# Nanobody mutations against a DUF1877 family protein

The target is a DUF1877 family protein from Gammaproteobacteria.

Target sequence: MSIRVMELVALAEEELESLIEDDSLNFDDFLEDEDDSYQVNSLEGAWGVIWFILTDSAFDRDELYAPSVKVYDEEGEYEISTSFLSEAELVENDDSGWSECYYLSAGEVLQISRALNAFSLEDFAKRFSSTIFKKAASTGEIFGDSSWSKEENYTVLIDSYYKPFVEFFSNAATQGEAIIYAIG

Starting nanobody, numbered sequentially like the target: EVQLQASGGGFVQPGGSLRLSCAASGYSVSSNSMGWFRQAPGKEREFVSAIFRYGSGNTYYADSVKGRFTISRDNSKNTVYLQMNSLRAEDTATYYCAPLEALLKGGGGSLYDYWGQGTQVTVSS

Computed backbone of the complex, before any changes:
């Protein structure tokens, strides 16, 4: 079975809305844009580990959808939820290699960015070492490339994928942009 | 047969600059995420910088080199570059280029054959 990967693209919300309304969205057009008009972030096969850590699933329900990132900022405590995925709208993505495509509004990007910036690397490490995560990894419940769940790969996971992912959301939020992402 | 050849190292004074090149054959740098790594004697190999498959600005740097090093790619030459400015003694190491997956232990197998011999960078007065 092929390793599924994730790519993310930030763009102006009105451009995204227009493409969706016109039924003309093709995710490869963003990635192959010769003018490099779009900011891109690549989780590749690491998306499954990162997603699991950020959502900290409640396994009593047999589903990976409950986010559980408790963060603190000027406005108090809140959580990154599976709404990071479940509030994203599924969009049709014709004739590309990307089987699933979702988008987040500029407002959602801002909320997620604030939560990600409040979620410390220490918090990430605690979840990475948790019994819940380690059990999920050992029983094949991690999406993408589960090799990223191994402790010897942790520094590269953080430096090459997670930190850039957090920075990507922060930049998009600063620019007031929406994010579209695809799993393929 | 995949070969990644790092070159451009040398001796340089602190504050100096060097540009490393990574020419690939049998492996497409435009279709894969590429990284620069380094290893000083007696230390483990560490991540330096990455450039991802999509987007020319889709790059990342270790905190120790951010603001001083710039990674780039020339797809027409199948080559990745590392521009190193404001070099410091602690940047002294053998530098390697490889796919990012080369450090992924237990995942697609070791890609050690991609690493080559590297190129030596020595920063000294």
């Amino acid at each position: 079975m092929s390793i599924r990967v994730m790519e993310l693209v930030a763009l102006a919300e009105e451009e995204l809305e227009s493409l969706i309304e016109d039924d003309s969205l093709n995710f490869d057009d963003f990635l192959e844009d010769e003018d490099d008009s779009y900011q891109v972030n690549s989780l590749e096969g690491a998306w499954g580990v990162i997603w699991f850590i950020l959502t900290d699933s409640a396994f009593d329900r047999d589903e990976l959808y409950a986010p559980s990132v408790k963060v603190y900022d000027e406005e108090g405590e809140y959580e990154i939820s599976t709404s990071f995925l479940s509030e994203a709208e599924l969009v049709e993505n014709d004739d590309s290699g990307w089987s699933e495509c979702y988008y987040l509004s500029a407002g959602e990007v801002l909320q997620i960015s604030r939560a990600l910036n409040a979620f410390s690397l220490e918090d990430f490490a605690k979840r990475f070492s948790s019994t819940i995560f380690k059990k999920a990894a050992s029983t094949g419940e991690i999406f993408g490339d589960s090799s990223w769940s191994k402790e010897e790969n942790y520094t590269v996971l953080i430096d090459s994928y997670y930190k850039p992912f957090v920075e990507f959301f922060s930049n998009a939020a600063t620019q007031g942009e929406a994010i579209i992402y695809a799993i393929g | 047969e995949v070969q990644l050849q790092a070159s451009g190292g040398g001796f340089v004074q602190p504050g100096g600059s060097l540009r490393l090149s990574c020419a690939a054959s049998g492996y497409s740098v435009s279709s894969n995420s590429m990284g620069w790594f380094r290893q000083a004697p007696g230390k483990e190999r560490e991540f330096v910088s990455a450039i991802f498959r999509y987007g020319s600005g889709n790059t990342y740097y270790a905190d120790s080199v951010k603001g001083r090093f710039t990674i780039s790619r020339d797809n027409s030459k199948n080559t990745v570059y590392l521009q190193m400015n404001s070099l410091r003694a602690e940047d002294t190491a053998t530098y390697y280029c490889a796919p990012l997956e080369a450090l992924l232990k237990g995942g697609g197998g070791s890609l050690y054959d991609y690493w080559g011999q590297g190129t030596q960078v020595t920063v000294s007065s």

Every structure and every effect on binding described here is a computed prediction, not a measurement.

Candidate 1. In the variant with alanine in place of Leu104, in CDR3, the binder's predicted hold on the target is stronger. Leucine packs against the target's Ser147, Trp148 and Asn153. Alanine keeps the Trp148 contact and makes a backbone hydrogen bond to Ser147. The binder's Leu103 gains a backbone bond to Asn153, though its Asn58 loses contact with Val40. A smaller side chain probably lets the loop settle closer. This becomes the working design.

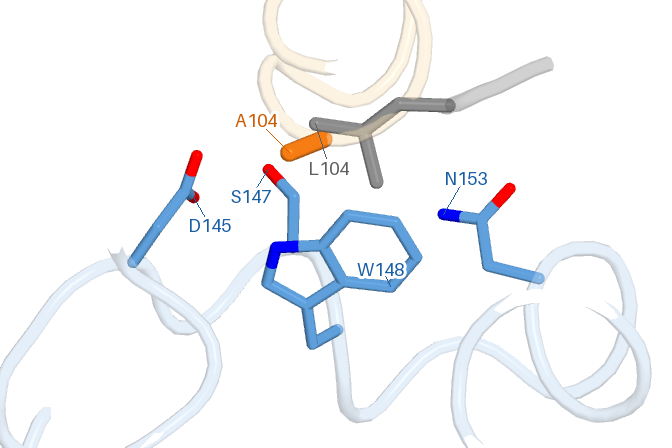
Alanine in place of Leu104 near target Asp145, Ser147, Trp148 and Asn153, with the old side chain gray, the new one orange and target residues blue. In every panel, a dashed line is a polar contact in that particular model; some don't hold up in repeat predictions, and the text doesn't count them.

Candidate 2. When you put aspartate in place of Asn58, in CDR2, predicted affinity falls sharply. Asparagine hydrogen-bonds to the target's Ser42, whereas aspartate only grazes Gln39, Val40 and Asn41. The binder's Leu103 also loses its bond to Asn153. Aspartate lacks the amide's hydrogen-bond donor and brings negative charge to an acidic target, and either could hurt.

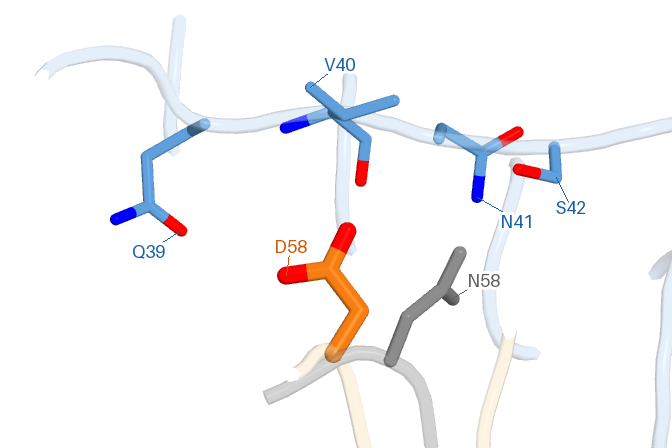
Aspartate in place of Asn58, with target Gln39, Val40, Asn41 and Ser42.

Candidate 3. Should the binder carry tyrosine in place of Leu100, in CDR3, its affinity is expected to drop steeply. Leucine lightly touches the target's Trp148, Val156 and Tyr161. With tyrosine, no reliable binding pose emerges, so there are no new contacts to compare. The ring may be too large for the space.

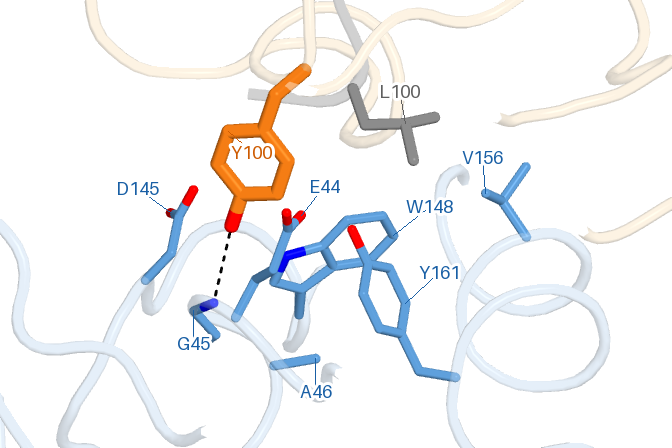
Tyrosine in place of Leu100, with target residues including Trp148, Val156 and Tyr161.

Candidate 4. With histidine in place of Tyr54, in CDR2, the modelled hold is much weaker. Tyrosine rests against the target's Glu7 and Leu31, while the histidine variant cannot be placed with confidence. A smaller, more polar ring probably covers that patch less well.

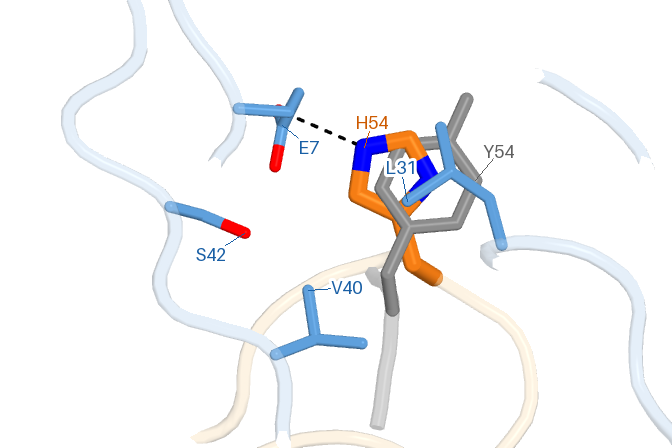
Histidine in place of Tyr54, with target Glu7, Leu31, Val40 and Ser42.

Candidate 5. Put glutamine in place of Ala104 and predicted affinity falls a long way. Position 104 trades the target's Ser147 and Trp148 for packing and a backbone hydrogen bond with Asp145. The binder's Leu103 takes over the abandoned contacts and loses its own bond to Asn153. The longer side chain seems to push the loop out of position.

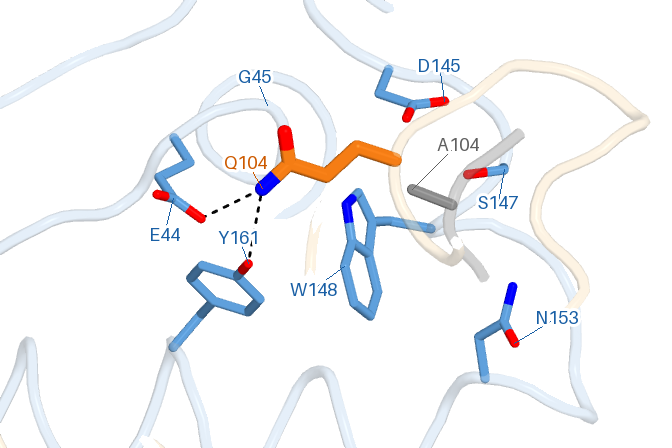
Glutamine in place of Ala104, with target residues including Asp145, Ser147, Trp148 and Asn153.

Candidate 6. Should the binder carry leucine in place of Phe52, in CDR2, its predicted affinity will fall heavily. Phenylalanine lies against the target's Ser42, Glu44, Ser160 and Tyr161, and leucine yields no trustworthy pose. Both are hydrophobic, so the broad, flat ring is probably what matters here.

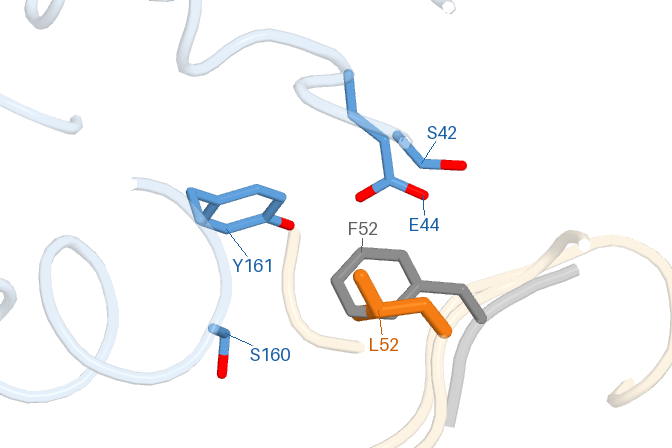
Leucine in place of Phe52, with target Ser42, Glu44, Ser160 and Tyr161.

Candidate 7. In the variant with lysine in place of Gly55, in CDR2, the computed hold is far weaker. Glycine just brushes the target's Val40, and with lysine the complex has no dependable arrangement. Positive charge might seem a good match for an acidic target, but the loop may need glycine's small size or its unusual backbone freedom.

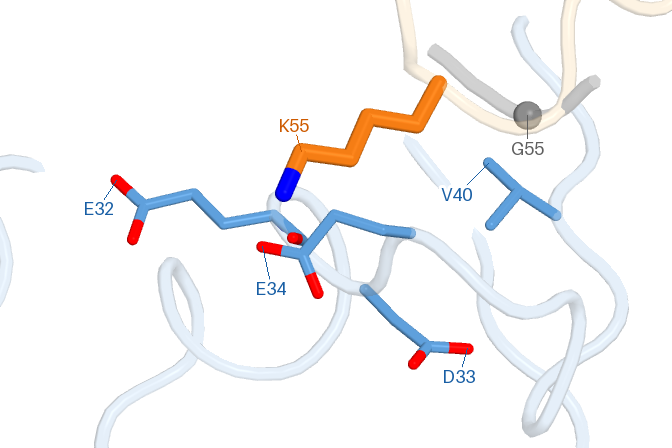
Lysine in place of Gly55, laid onto the earlier design's pose, with target Glu32, Asp33, Glu34 and Val40.

Candidate 8. When you put proline in place of Ser56, in CDR2, predicted affinity rises. Serine hydrogen-bonds to the target's Asp36, and proline packs against it instead. The backbone bonds from binder Leu103 to Asn153 and from Ala104 to Ser147 also disappear. Packing on Asp36 may be worth more than the serine's bond, but the contacts don't fully explain the gain. The working design now carries Pro56 and Ala104.

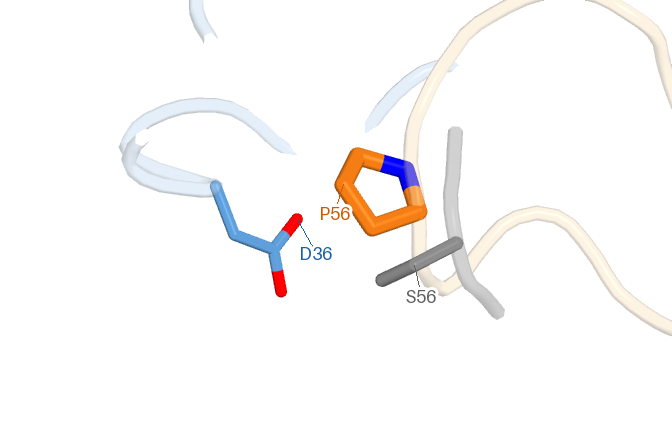
Proline in place of Ser56, with target Asp36.

Candidate 9. Should the binder carry asparagine in place of Ser33, in CDR1, its affinity is predicted to fall sharply. Asparagine keeps serine's hydrogen bond to the target's Glu44 and adds packing there, but the binder shifts. Its Tyr54 gains contact with Val40, while Phe52 loses Glu44 and Asn58 loses its bond to Ser42. The extra bulk apparently disturbs the neighbouring contacts.

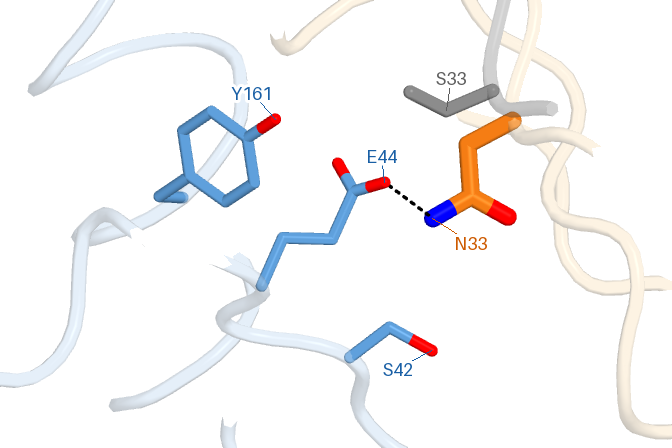
Asparagine in place of Ser33, with target Ser42, Glu44 and Tyr161.

Candidate 10. With aspartate in place of Asn58 again, now alongside Pro56, the predicted hold is weaker. This time aspartate keeps the hydrogen bond to the target's Ser42, so a missing bond cannot explain the loss. An unfavorable negative charge would fit both aspartate results.

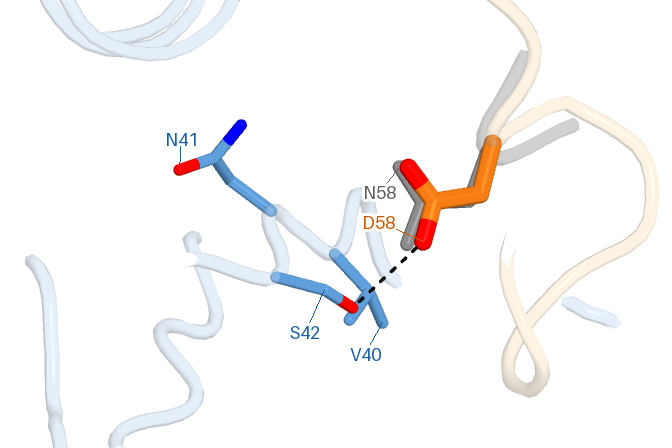
Aspartate in place of Asn58, with target Val40, Asn41 and Ser42.

Candidate 11. When you put valine in place of Leu100, modelled affinity falls. Leucine skims the target's Trp148, Val156, Ser160 and Tyr161, whereas valine packs on Tyr161. The binder's Tyr54 also picks up Val40, and Ala104 regains its bond to Ser147. These gains don't account for a decline, though the shorter, branched valine may fill the space less well.

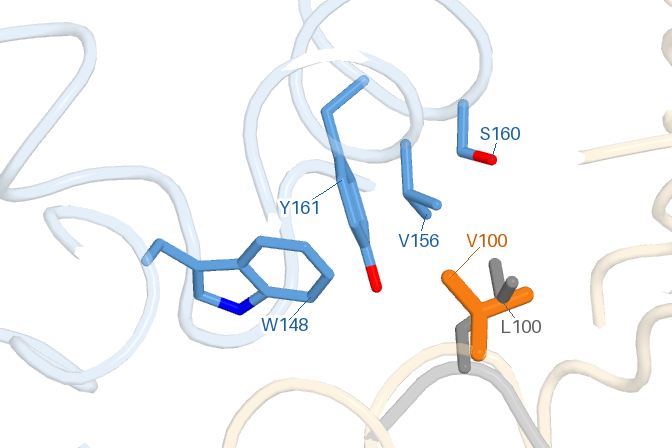
Valine in place of Leu100, with target Trp148, Val156, Ser160 and Tyr161.

Candidate 12. Should the binder carry tyrosine in place of Ala104, expect a large fall in affinity. Alanine now sits in light contact with the target's Asp145, Ser147 and Trp148, and tyrosine gives no credible pose. Leucine, glutamine and tyrosine have each fared worse than alanine, which suggests there is little room here.

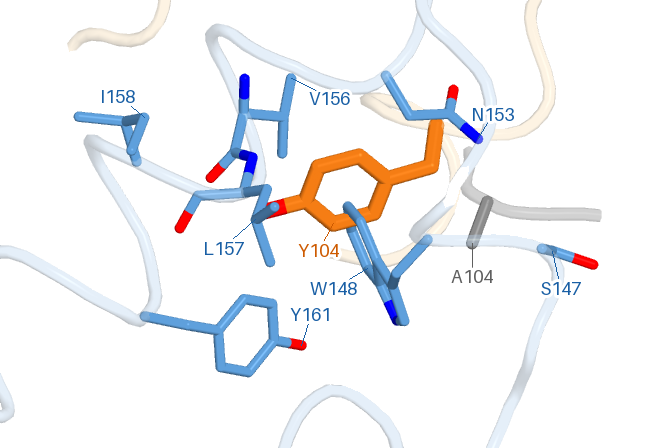
Tyrosine in place of Ala104, laid onto the earlier design's pose, with target residues including Ser147, Trp148 and Asn153.

Candidate 13. In the variant with glutamine in place of Asn58, the predicted hold is much weaker. The amide now hydrogen-bonds to the target's Gln39 instead of Ser42, and the side chain packs on Val40. The binder's Leu103 gains contact with Val156 and Ala104 bonds to Ser147, but these do not compensate. One extra carbon seems to carry the amide past its best partner.

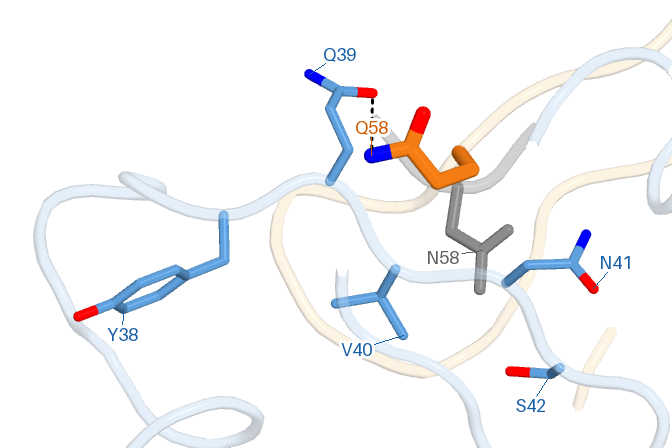
Glutamine in place of Asn58, with target Tyr38, Gln39, Val40, Asn41 and Ser42.

Candidate 14. Put arginine in place of Leu100 and computed affinity drops steeply. Where leucine makes only light contacts, arginine forms a salt bridge with the target's Glu44, hydrogen-bonds to Ser160 and the backbones of Ser42 and Ser160, and packs on Tyr161. The binder's framework Phe37 loses contact with Val156. Burying a large charged group in a partly hydrophobic site may cost more than those bonds repay.

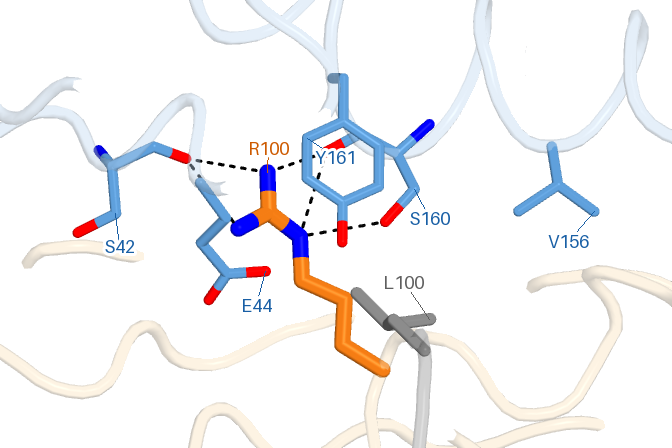
Arginine in place of Leu100, with target Ser42, Glu44, Val156, Ser160 and Tyr161.

Candidate 15. Should the binder carry glycine in place of Asn58, its predicted affinity will fall greatly. The bond to the target's Ser42 goes, and glycine makes no lasting contact. The binder's Arg53 gains a salt bridge with Glu7, but Phe52 loses Glu44. Taken with aspartate and glutamine, this points to a need for a neutral polar group of asparagine's length.

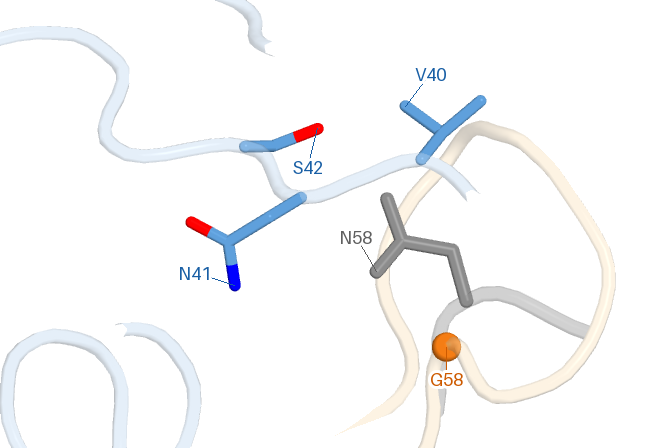
Glycine in place of Asn58, with target Val40, Asn41 and Ser42.

Candidate 16. With threonine in place of Ser33, the modelled hold is weaker. The hydrogen bond to the target's Glu44 survives, and the binder's Ala104 regains its bond to Ser147, so the contacts show no clear cause. As with asparagine, added bulk may be the trouble, even when it is only a methyl group.

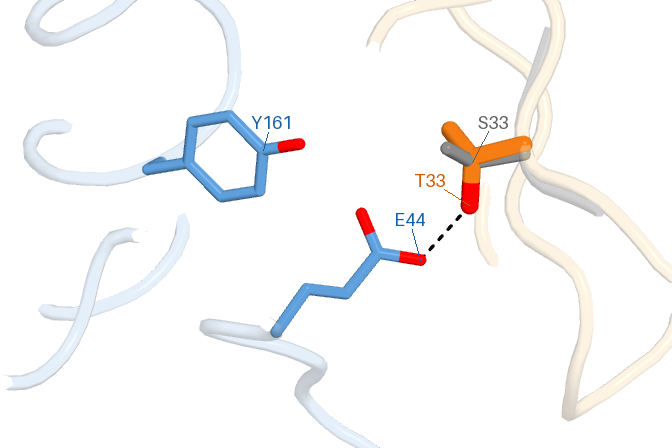
Threonine in place of Ser33, with target Glu44 and Tyr161.

Candidate 17. When you put asparagine in place of Pro56, predicted affinity holds about steady. Both residues pack against the target's Asp36, which suggests that this contact matters more than proline's rigidity. The working design keeps proline.

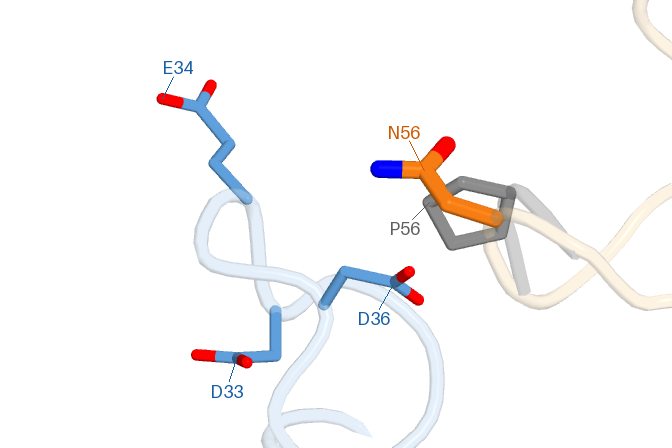
Asparagine in place of Pro56, with target Asp33, Glu34 and Asp36.

Candidate 18. Should the binder carry tyrosine in place of Phe52, its affinity is predicted to rise. The ring still packs on the target's Ser42 and Tyr161, gives up Glu44, and adds a hydrogen bond to the backbone of Ser160. Three more contacts appear in CDR2: Tyr54 packs on the target's Trp98, Gly57 makes a backbone bond to Asp36, and Asn58 packs on Val40. Tyrosine keeps the flat surface that leucine lacks, and its hydroxyl probably helps anchor the loop. This becomes the working design.

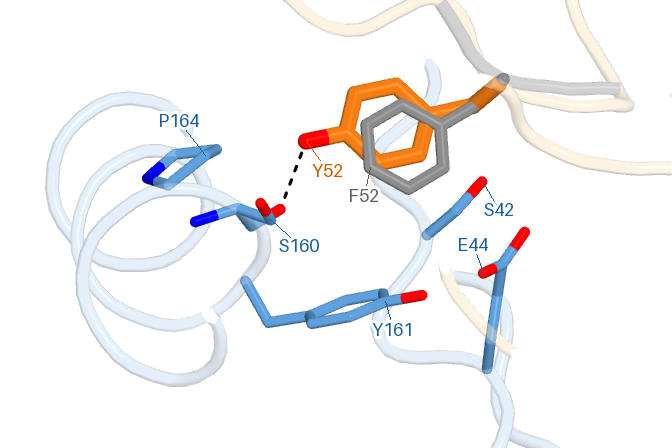
Tyrosine in place of Phe52, with target Ser42, Glu44, Ser160, Tyr161 and Pro164.

The best design overall is candidate 18, with tyrosine in place of Phe52, proline in place of Ser56 and alanine in place of Leu104. Its interface is modelled with confidence, and it is predicted to bind far better than the starting nanobody.

Final sequence: EVQLQASGGGFVQPGGSLRLSCAASGYSVSSNSMGWFRQAPGKEREFVSAIYRYGPGNTYYADSVKGRFTISRDNSKNTVYLQMNSLRAEDTATYYCAPLEALAKGGGGSLYDYWGQGTQVTVSS

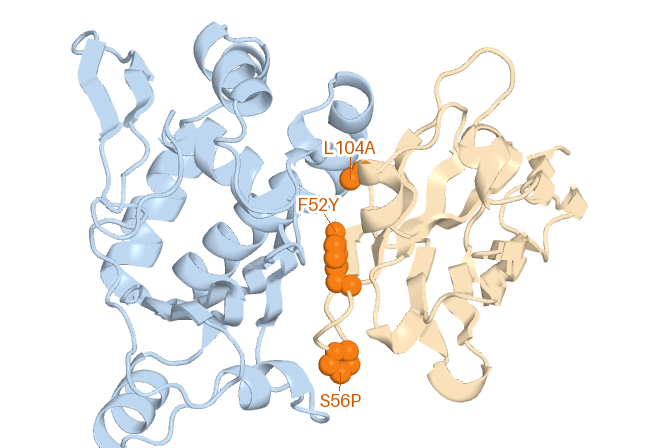
The whole final complex, with the target pale blue, the binder pale orange and the side chains that differ from the start as orange spheres.

So what does this target want? In CDR2, the predictions favor tyrosine at 52, lying on the target's Ser42 and Tyr161 and bonding to the backbone of Ser160, and tyrosine at 54, covering Glu7, Leu31 and Trp98. They favor glycine at 55, proline or asparagine at 56 against Asp36, and asparagine at 58 to pair with Ser42. In CDR1, a small serine at 33 is the preferred partner for Glu44. In CDR3, they favor a medium-sized hydrophobic leucine at 100, against Ser160 and Tyr161, and a compact alanine at 104, beside Trp148.

The final model also relies on binder positions that were never varied. Phe37, Phe47, Tyr60 and Leu103 pack along the target's helical stretch from Val156 to Pro164, while Lys66 and Lys105 form salt bridges with its Glu167 and Asp145.

The predictions argue against extra bulk at binder positions 33, 55 and 104, against smaller side chains at 52 and 54, and against a negative charge or a change of length at 58. At 100, larger and smaller replacements both do worse. Be wary of adding positive charge simply because the target is acidic: in these models, a side chain that fits the space does better than one that only adds bonds.